# Heavy and light chain mutations in an antibody Fv against a *Streptomyces* cupin domain protein

The target was a cupin domain-containing protein from *Streptomyces*; cupins are compact proteins built around a β-barrel. The binder was an antibody Fv, one heavy and one light variable domain. Numbering runs sequentially along each chain shown, so it won't match Kabat or IMGT.

Target sequence: MPTGTRGRPHLHEGHESAIFIQSGQVEVWHGPDLAEHVVVRAGDYIHIPADTPHMPVNTGDQDLVCLVARTDPEEQEGVRLLDLPSWLEGRLGPVPVGAG

Starting heavy and light chains: VH: QVQLVQSGGEVKKPGASVKVSCKASGYTFTNFGISWVRQAPGQGLEWMGWIVPSTGNTNYEQKFQGRVTMTTDTSTGTAYMELRSLTSDDTAVYYCARHLSQIQVRPGEKNEGVWGQGTTVTVSS VL: DIQLTQSPDSLAVSLGERATINCKSSQSLLSSYSSKNAFAWYQQKPGQPPKLLIYWTSKRASGVPDRFSGSGSGTDFTLTISSLQAEDVAVYYCQQLYNGRYTFGGGTKVDIK

Computed backbone of the complex, before any changes:
Amino acid sequence: MPTGTRGRPHLHEGHESAIFIQSGQVEVWHGPDLAEHVVVRAGDYIHIPADTPHMPVNTGDQDLVCLVARTDPEEQEGVRLLDLPSWLEGRLGPVPVGAG
Amino acid sequence: QVQLVQSGGEVKKPGASVKVSCKASGYTFTNFGISWVRQAPGQGLEWMGWIVPSTGNTNYEQKFQGRVTMTTDTSTGTAYMELRSLTSDDTAVYYCARHLSQIQVRPGEKNEGVWGQGTTVTVSS
Amino acid sequence: DIQLTQSPDSLAVSLGERATINCKSSQSLLSSYSSKNAFAWYQQKPGQPPKLLIYWTSKRASGVPDRFSGSGSGTDFTLTISSLQAEDVAVYYCQQLYNGRYTFGGGTKVDIK
């Protein structure tokens, strides 16, 4: 995941994920209305339960490299895309990393 | 053991401000949002707003917009709520509460609804 | 803005009997985000902070006894205590998350009859 990029809000229907952050860092907005937030750094791993809304955002200064394991052998199977919640609109604006 | 420990009770005059602290321990402070909730004597719970510790993003209840400021100090794991232009209607117990997190950064980090012990603020002339 | 109306305001129930608390939202809480409603129930005893019982409508928080259950969808939500115990004497609050804001109900006081 390149720096200064934002993933789409989504969840994995019926499948959970374990993700190890090999390099870089990522912000993850998650939960109902994406009203929860965590920063995950290299050397950490995360568990995302099935059906849990989340949106990754790379605001760090390097590309995010991670290893992903899911209960679904097909990585994209069961992905449900979500709209950005209205309360968060305008709060996430594109902030170029290193662009000044 | 996850804990939220709040600053002591305060007596204030109308027109003053109060700043309540909420010291978190036993978990990674930046992994969980924090809400502030108050309860006037004999009344129900009233949500005031929340803060995302890692970013400083806040969302305030409309009636408090313009009078409340929520901040965090991530180096000490402490959340703050400041309420300005106090009136007698602001007499209440003020709570900080840690949000649940559905995502676990590491195994064993407990997903519990944790509340501070409360801070009594009395506004009287 | 969402309003949550709890009923009844107070309830007296004999030990071992069922207690039922209702909470009605002024707007439907169904979200495009999931089929789950962001709805919770709290217990508060005198002189104590609130304690989370139920979240996402029906999921029990860690350490909450099986006698507590939550249900509902849309605008109508229910907390049920299947067999009231003495330690369940408290005030119960519903809570919902909608558009990034939380709202509490007015509370329901539960006593032993």

The site on the target combined β-strands, chiefly Glu27 to His30, Glu36 to Val40 and Tyr45 to Ile48, with loops around Gly31 to Ala35, Pro49 to Pro53 and Asp83 to Arg91. It offered greasy and aromatic surface (Trp29, Val38, Ile46, Trp87) alongside charged residues (Asp33, Glu36, Asp44, Arg91). In the starting model, the heavy chain covered the strands and the light chain sat against Pro32, Asp33 and the 82 to 87 loop.

All the structures and binding changes below were computed; nothing was measured in the lab. Each mutant was compared with the baseline, meaning the best design up to that point, and a mutation was carried forward only if it was predicted to improve on it.

## 1. Light Y98F

Applied to this binder, Y98F was predicted to be neutral for binding the target, so the baseline stayed as it was. Light Tyr98, in CDR-L3, made only slight contact with target Asp33, and Phe98 did the same. The two side chains differ by one hydroxyl, which had no hydrogen bond to the target in the model, and that probably explains the small effect. A few contacts elsewhere were lost, including the hydrogen bond from light Asn99 to the backbone of target Trp87.

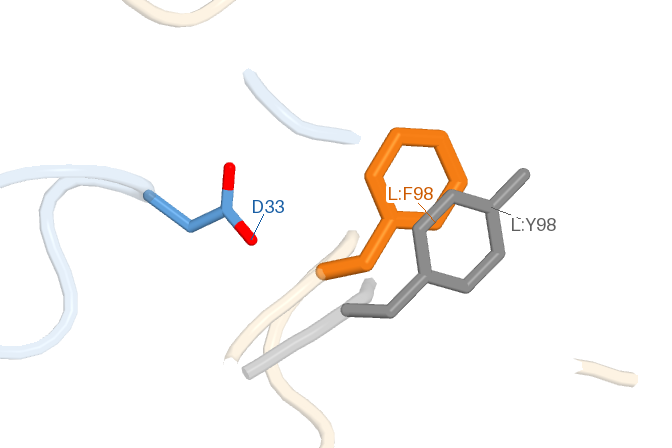
Close-up of light Y98F with target Asp33, showing the old side chain in gray, the new one in orange and the target in blue. The close-ups each come from a single predicted structure, whose polar contacts are dashed; some don't hold up in repeat predictions, and the text doesn't count them.

## 2. Light S32Y

Relative to the baseline, S32Y was predicted to weaken the association with the target, and it was dropped. Light Ser32, in CDR-L1, lightly touched target Arg80 and Leu82. Tyr32 gained a hydrogen bond to the backbone of target Asp83, yet heavy Pro107 lost its contact with target Tyr45, and light Asn99 again lost its bond to the Trp87 backbone. The larger aromatic ring may have fitted poorly here, but the contacts don't settle it. One new hydrogen bond doesn't guarantee a better interface.

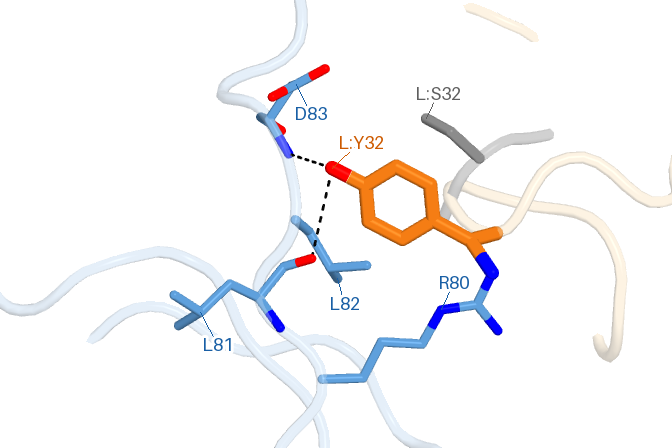
Close-up of light S32Y with target residues Arg80, Leu81, Leu82 and Asp83.

## 3. Heavy I103G

The predicted effect of I103G on binding was strongly negative, and the baseline was kept. Heavy Ile103, in CDR-H3, sat against target Val28, His30, Ile46 and Ile48. Glycine has no side chain to fill that space, and the model no longer gave a reliable placement for the mutant on the target. The likely reason is the loss of a greasy anchor from a largely nonpolar patch. With no trustworthy pose, the new contacts can't be read in detail.

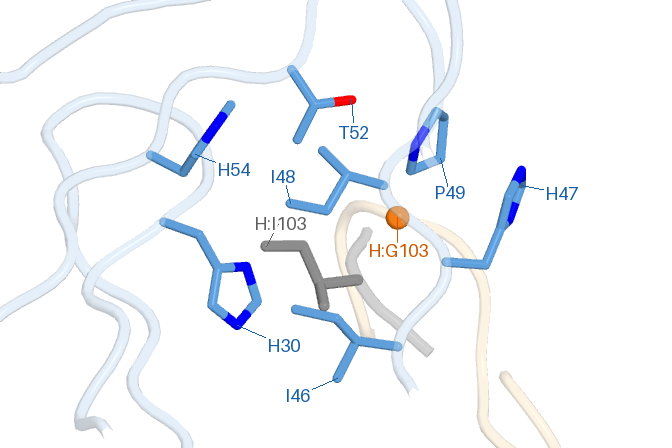
Close-up of heavy I103G, laid onto the earlier design's pose, with target residues His30, Ile46, His47, Ile48, Pro49, Thr52 and His54.

## 4. Heavy T58L

Applied to this binder, T58L was predicted to be neutral for binding the target, so it wasn't carried forward. Heavy Thr58, in CDR-H2, used its backbone to hydrogen-bond target Arg91, and Leu58 kept that bond. Because the contact didn't depend on the side chain, swapping a small polar residue for a greasy one probably mattered little. Heavy Asn59 gained a hydrogen bond to Arg91, while heavy Val52 lost its contact with target Trp29.

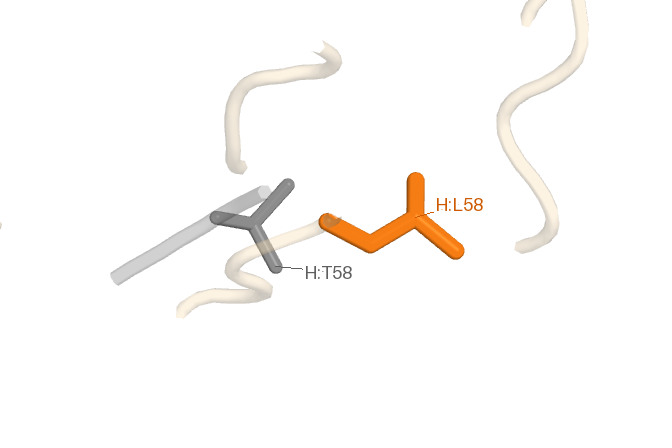
Close-up of heavy T58L, where no target residue is close enough to be drawn.

## 5. Heavy F32N

Relative to the baseline, F32N was not predicted to alter the association with the target, and the baseline stood. Heavy Phe32, in CDR-H1, lay at the edge of the interface, with slight contact to target Glu36. Asn32 made similarly light contact with Glu36 and His37. Since neither residue engaged the target much, even a change from aromatic to polar had little to act on. Heavy Arg106 picked up contacts with target Asp44 and Tyr45, without a predicted gain overall.

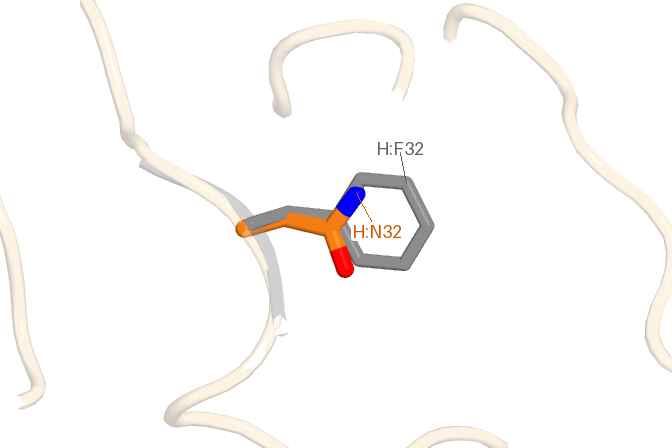
Close-up of heavy F32N, where no target residue is close enough to be drawn.

## 6. Heavy Q102P

The predicted effect of Q102P on binding was positive, and the mutant became the new baseline. Heavy Gln102, in CDR-H3, rested against target Thr52. Pro102 instead contacted target His30, Gly31 and Glu36. Next to it, heavy Ile103 gained a backbone hydrogen bond to His30 and a contact with target His54, though heavy Val52 lost its contact with Trp29. A compact, nonpolar residue may simply have suited this spot better than a longer polar one.

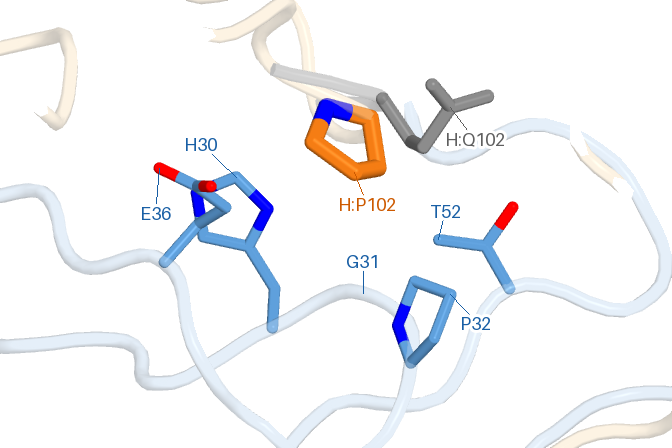
Close-up of heavy Q102P with target residues His30, Gly31, Pro32, Glu36 and Thr52.

## 7. Light A38M

Applied to this binder, A38M was predicted to be detrimental to binding the target, and Ala38 was retained. This CDR-L1 residue sat against target Pro32, and so did Met38. The new side chain therefore kept the original contact, but light Leu97 lost its own contact with Pro32, and heavy Ile103 lost the one with His54. Methionine is much larger than alanine, so it may have crowded its neighbours around Pro32.

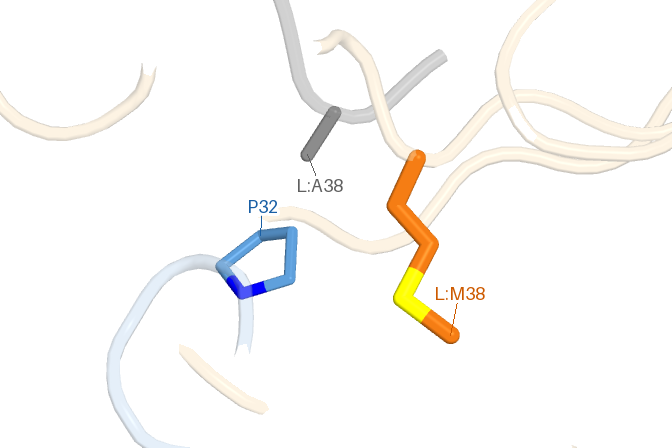
Close-up of light A38M with target Pro32.

## 8. Heavy I103Y

Relative to the baseline, I103Y was predicted to weaken the association with the target by a large margin, and it was rejected. By now heavy Ile103 contacted target His30, Ile46, Ile48 and His54, and its backbone hydrogen-bonded His30. The tyrosine mutant, like the glycine one before it, had no reliable placement. Glycine is smaller than isoleucine, whereas tyrosine is bulkier and carries a polar hydroxyl. Together the two results suggest a spot that needs a nonpolar side chain of moderate size.

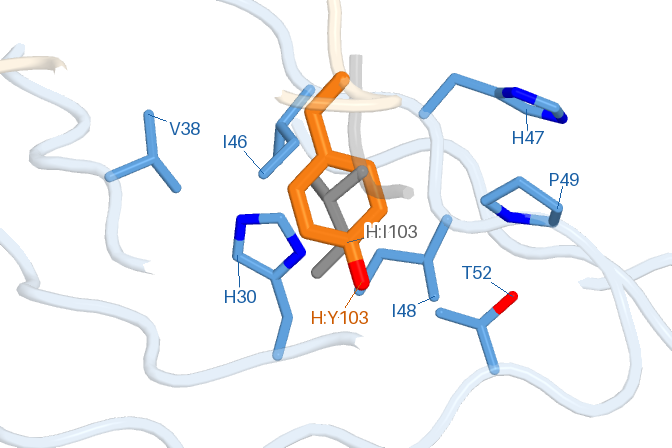
Close-up of heavy I103Y with target residues His30, Val38, Ile46, His47, Ile48, Pro49 and Thr52.

## 9. Light Y33R

The predicted effect of Y33R on binding was positive, and the mutation joined heavy Q102P in the new baseline. Light Tyr33, in CDR-L1, had only slight contact with target Leu82 and Asp83. Arg33 settled against target Pro85, and heavy Val52 and Asn57 both gained contact with Trp29. There were losses too, including the backbone hydrogen bond from heavy Gly33 to Glu36. A positive charge near the acidic Asp83 is a plausible source of the gain, although no salt bridge was modelled.

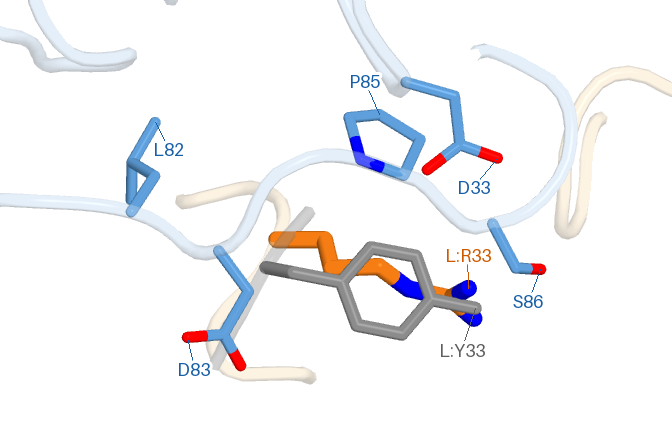
Close-up of light Y33R with target residues Asp33, Leu82, Asp83, Pro85 and Ser86.

## 10. Heavy Q104E

Applied to this binder, Q104E was predicted to be highly detrimental to binding the target, and the baseline was unchanged. Heavy Gln104, in CDR-H3, was joined backbone to backbone with target His47. In the mutant the binder shifted, and Glu104 held no lasting contact with the target. Glutamate is close to glutamine in size but adds a negative charge, which may be what this position tolerated badly. The contacts alone don't show why the whole pose moved.

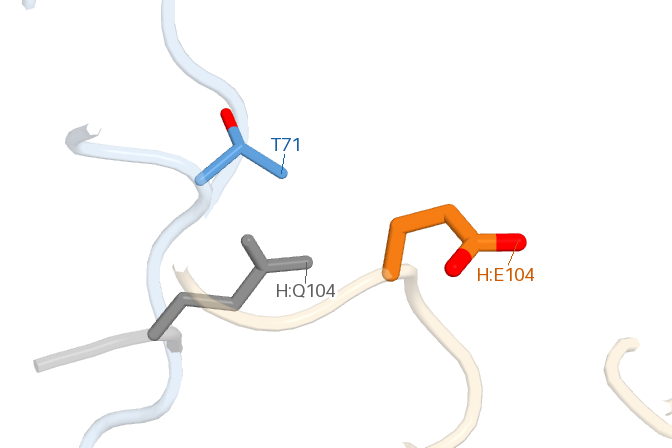
Close-up of heavy Q104E with target Thr71, the old binder being laid onto the new pose.

## 11. Light N99E

Relative to the baseline, N99E was not predicted to alter the association with the target, so Asn99 stayed. This CDR-L3 residue made a backbone hydrogen bond to target Asp33, plus hydrogen bonds to target Ser86 and to the backbone of Trp87. Glu99 kept the first two and lost the third. Keeping most of the polar network probably accounts for the neutral result, even with an added negative charge.

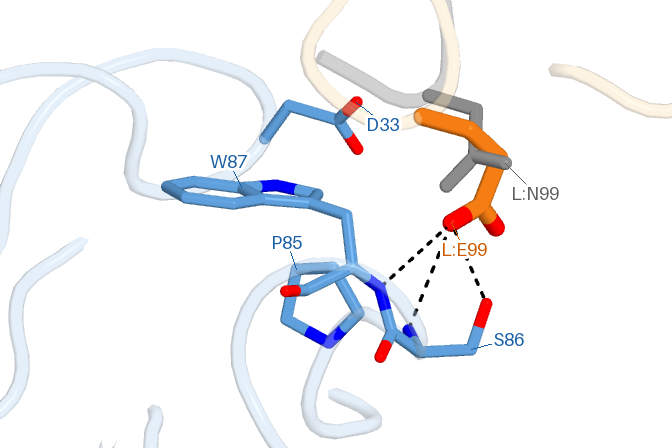
Close-up of light N99E with target residues Asp33, Pro85, Ser86 and Trp87.

## 12. Light Y102D

The predicted effect of Y102D on binding was strongly negative, and the mutation was discarded. Light Tyr102, in CDR-L3, only grazed target Glu36. Asp102 formed a salt bridge with target Arg91, which looks attractive in isolation, but it did so in a different overall pose. Replacing a large aromatic residue with a small charged one may have cost more than the salt bridge returned. It's a useful reminder to judge a new contact together with the pose it comes from.

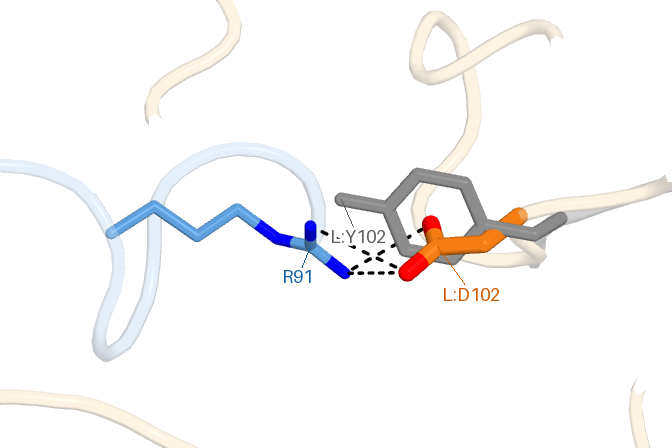
Close-up of light Y102D with target Arg91, the old binder being laid onto the new pose.

## 13. Light S32K

Applied to this binder, S32K was predicted to be neutral for binding the target, and the baseline held. Light Ser32 lightly touched target Arg80, Leu82 and Asp83; Lys32 stayed near Arg80 and Leu82 but made no firm contact. A positive charge here could be drawn to Asp83 and repelled by Arg80, which may leave little net effect. Tyrosine had been predicted worse at this position, though against an earlier baseline.

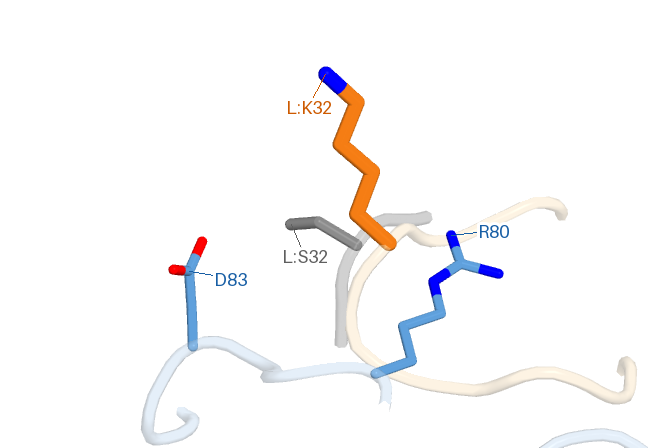
Close-up of light S32K with target residues Arg80 and Asp83.

## 14. Heavy P102E

Relative to the baseline, P102E was predicted to weaken the association with the target, so Pro102 was kept. Pro102 contacted target His30, Gly31 and Glu36, whereas Glu102 moved to target Pro49. The backbone hydrogen bond from heavy Ile103 to His30 was lost, although heavy Ser101 gained a hydrogen bond to that same histidine. Putting a negative charge close to the acidic Glu36 was probably unfavorable.

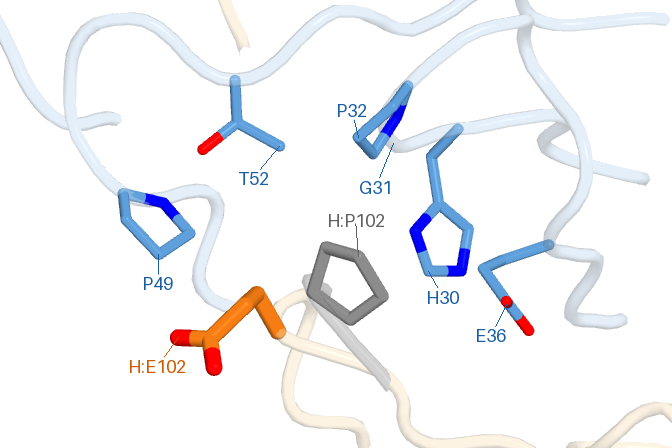
Close-up of heavy P102E with target residues His30, Gly31, Pro32, Glu36, Pro49 and Thr52.

## 15. Heavy P102K

The predicted effect of P102K on binding was strongly negative, and proline stayed in the baseline. Lys102, like Glu102, left His30, Gly31 and Glu36 for target Pro49, and heavy Ile103 again lost its backbone hydrogen bond to His30. Lysine might have been expected to pair with Glu36, but no such contact appeared. With both charges predicted to do worse, the simpler inference is that this spot disfavors a long, charged side chain.

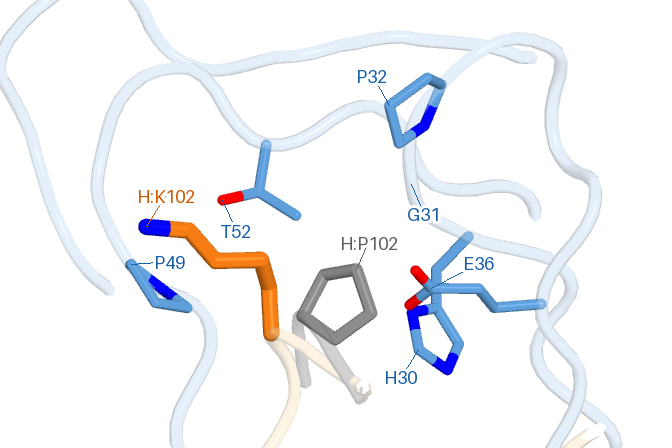
Close-up of heavy P102K with target residues His30, Gly31, Pro32, Glu36, Pro49 and Thr52.

## 16. Heavy G33L

Applied to this binder, G33L was predicted to be detrimental to binding the target, and Gly33 remained. This CDR-H1 glycine lightly touched target Glu36, while Leu33 pressed against target His37. Around it, heavy Asn31 exchanged its contact with Val38 for hydrogen bonds to Val39 and Arg41, heavy Trp50 lost Ala35, and heavy Val52 lost Trp29. A bulky side chain where there had been none probably disturbed a close fit.

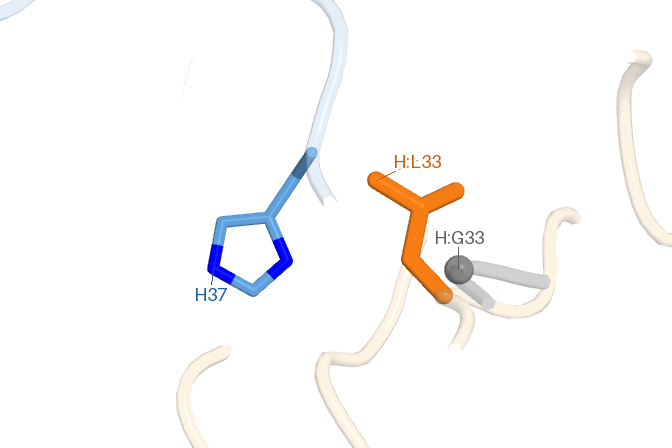
Close-up of heavy G33L with target His37, the old binder being laid onto the new pose.

## 17. Heavy H99S

Relative to the baseline, H99S was predicted to weaken the association with the target severely, and it went no further. Heavy His99, in CDR-H3, both hydrogen-bonded target Glu36 and lay against it. Ser99 kept no lasting contact with the target, and heavy Trp50 lost its contacts with Ala35 and Trp87. Serine is polar but much smaller, so it probably couldn't replace what histidine did at Glu36.

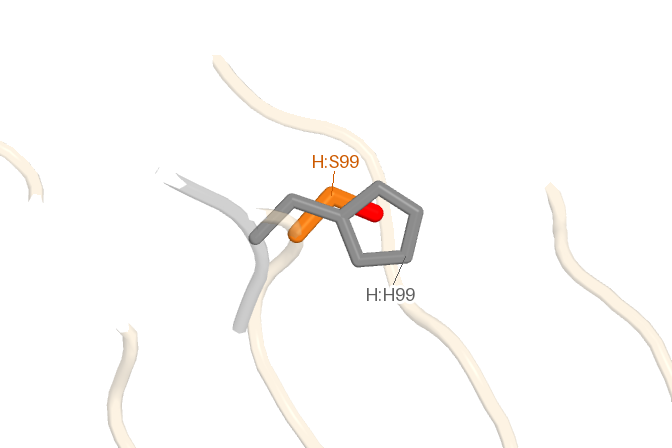
Close-up of heavy H99S, the old binder being laid onto the new pose, where no target residue is close enough to be drawn.

## 18. Heavy V52L

The predicted effect of V52L on binding was positive, and the mutant replaced the baseline. Heavy Val52, in CDR-H2, touched target Trp29 and His37. Leu52 kept Trp29 and reached Ala35 and Glu36. Nearby, heavy Ser54 gained a hydrogen bond to the backbone of His37, and heavy Asn57 gained one to Arg91. Leucine is slightly larger than valine and equally nonpolar, so it probably covered this surface more fully.

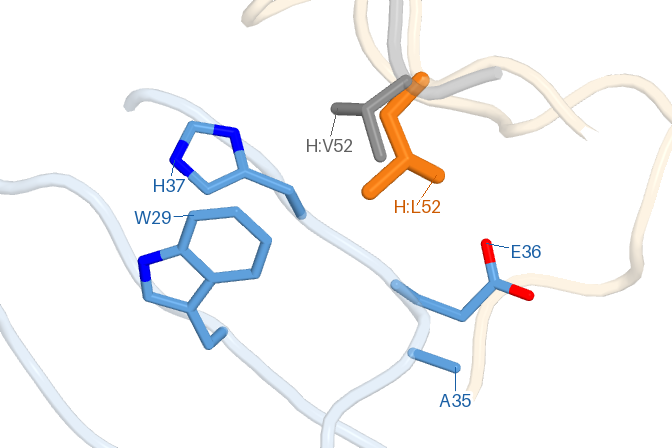
Close-up of heavy V52L with target residues Trp29, Ala35, Glu36 and His37.

## The final design

The best design overall was this last mutant, which combined heavy Q102P, light Y33R and heavy V52L. It was predicted to bind far better than the starting antibody, and its interface was modelled with confidence. Light Arg33 now contacted target Asp83, Leu84 and Pro85, with a hydrogen bond to the backbone of Leu84.

Final heavy and light chains: VH: QVQLVQSGGEVKKPGASVKVSCKASGYTFTNFGISWVRQAPGQGLEWMGWILPSTGNTNYEQKFQGRVTMTTDTSTGTAYMELRSLTSDDTAVYYCARHLSPIQVRPGEKNEGVWGQGTTVTVSS VL: DIQLTQSPDSLAVSLGERATINCKSSQSLLSSRSSKNAFAWYQQKPGQPPKLLIYWTSKRASGVPDRFSGSGSGTDFTLTISSLQAEDVAVYYCQQLYNGRYTFGGGTKVDIK

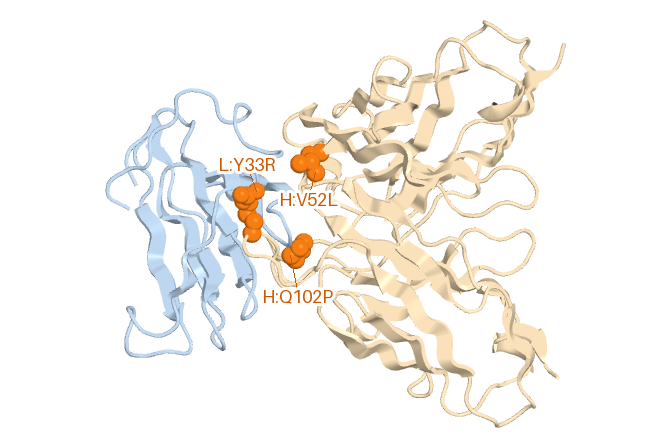
The whole final complex, with the target in pale blue, the binder in pale orange and the side chains that differ from the start as orange spheres.

## What this target wants from a binder

The predictions favored a heavy chain that matched the target's strands closely. At heavy 103, a mid-sized greasy side chain was preferred against His30 and Ile48; glycine and tyrosine both did far worse. At heavy 102, compact proline was favored over glutamine, glutamate and lysine. At heavy 52, leucine was favored over valine beside Trp29, Ala35 and Glu36.

Other heavy positions looked sensitive, though each rests on a single mutation. Histidine at 99 was favored for engaging Glu36, glycine at 33 for its small size, and glutamine at 104 over its charged counterpart.

On the light chain, arginine at 33 was favored beside the Asp83 to Pro85 loop, and alanine at 38 was preferred to methionine against Pro32. Tyrosine at 102 was strongly preferred to aspartate, despite the latter's salt bridge. Position 99 accepted asparagine or glutamate, provided the bonds to Asp33 and Ser86 remained. Position 32 accepted serine or lysine but not tyrosine.

Light 98, heavy 32 and heavy 58 tolerated the single change tried at each, so they offered little predicted leverage. Overall, the predictions advise against charge at heavy 102 and 104, against extra bulk at heavy 33 and light 38, and against counting a new hydrogen bond or salt bridge as a gain before checking what happened to the rest of the interface.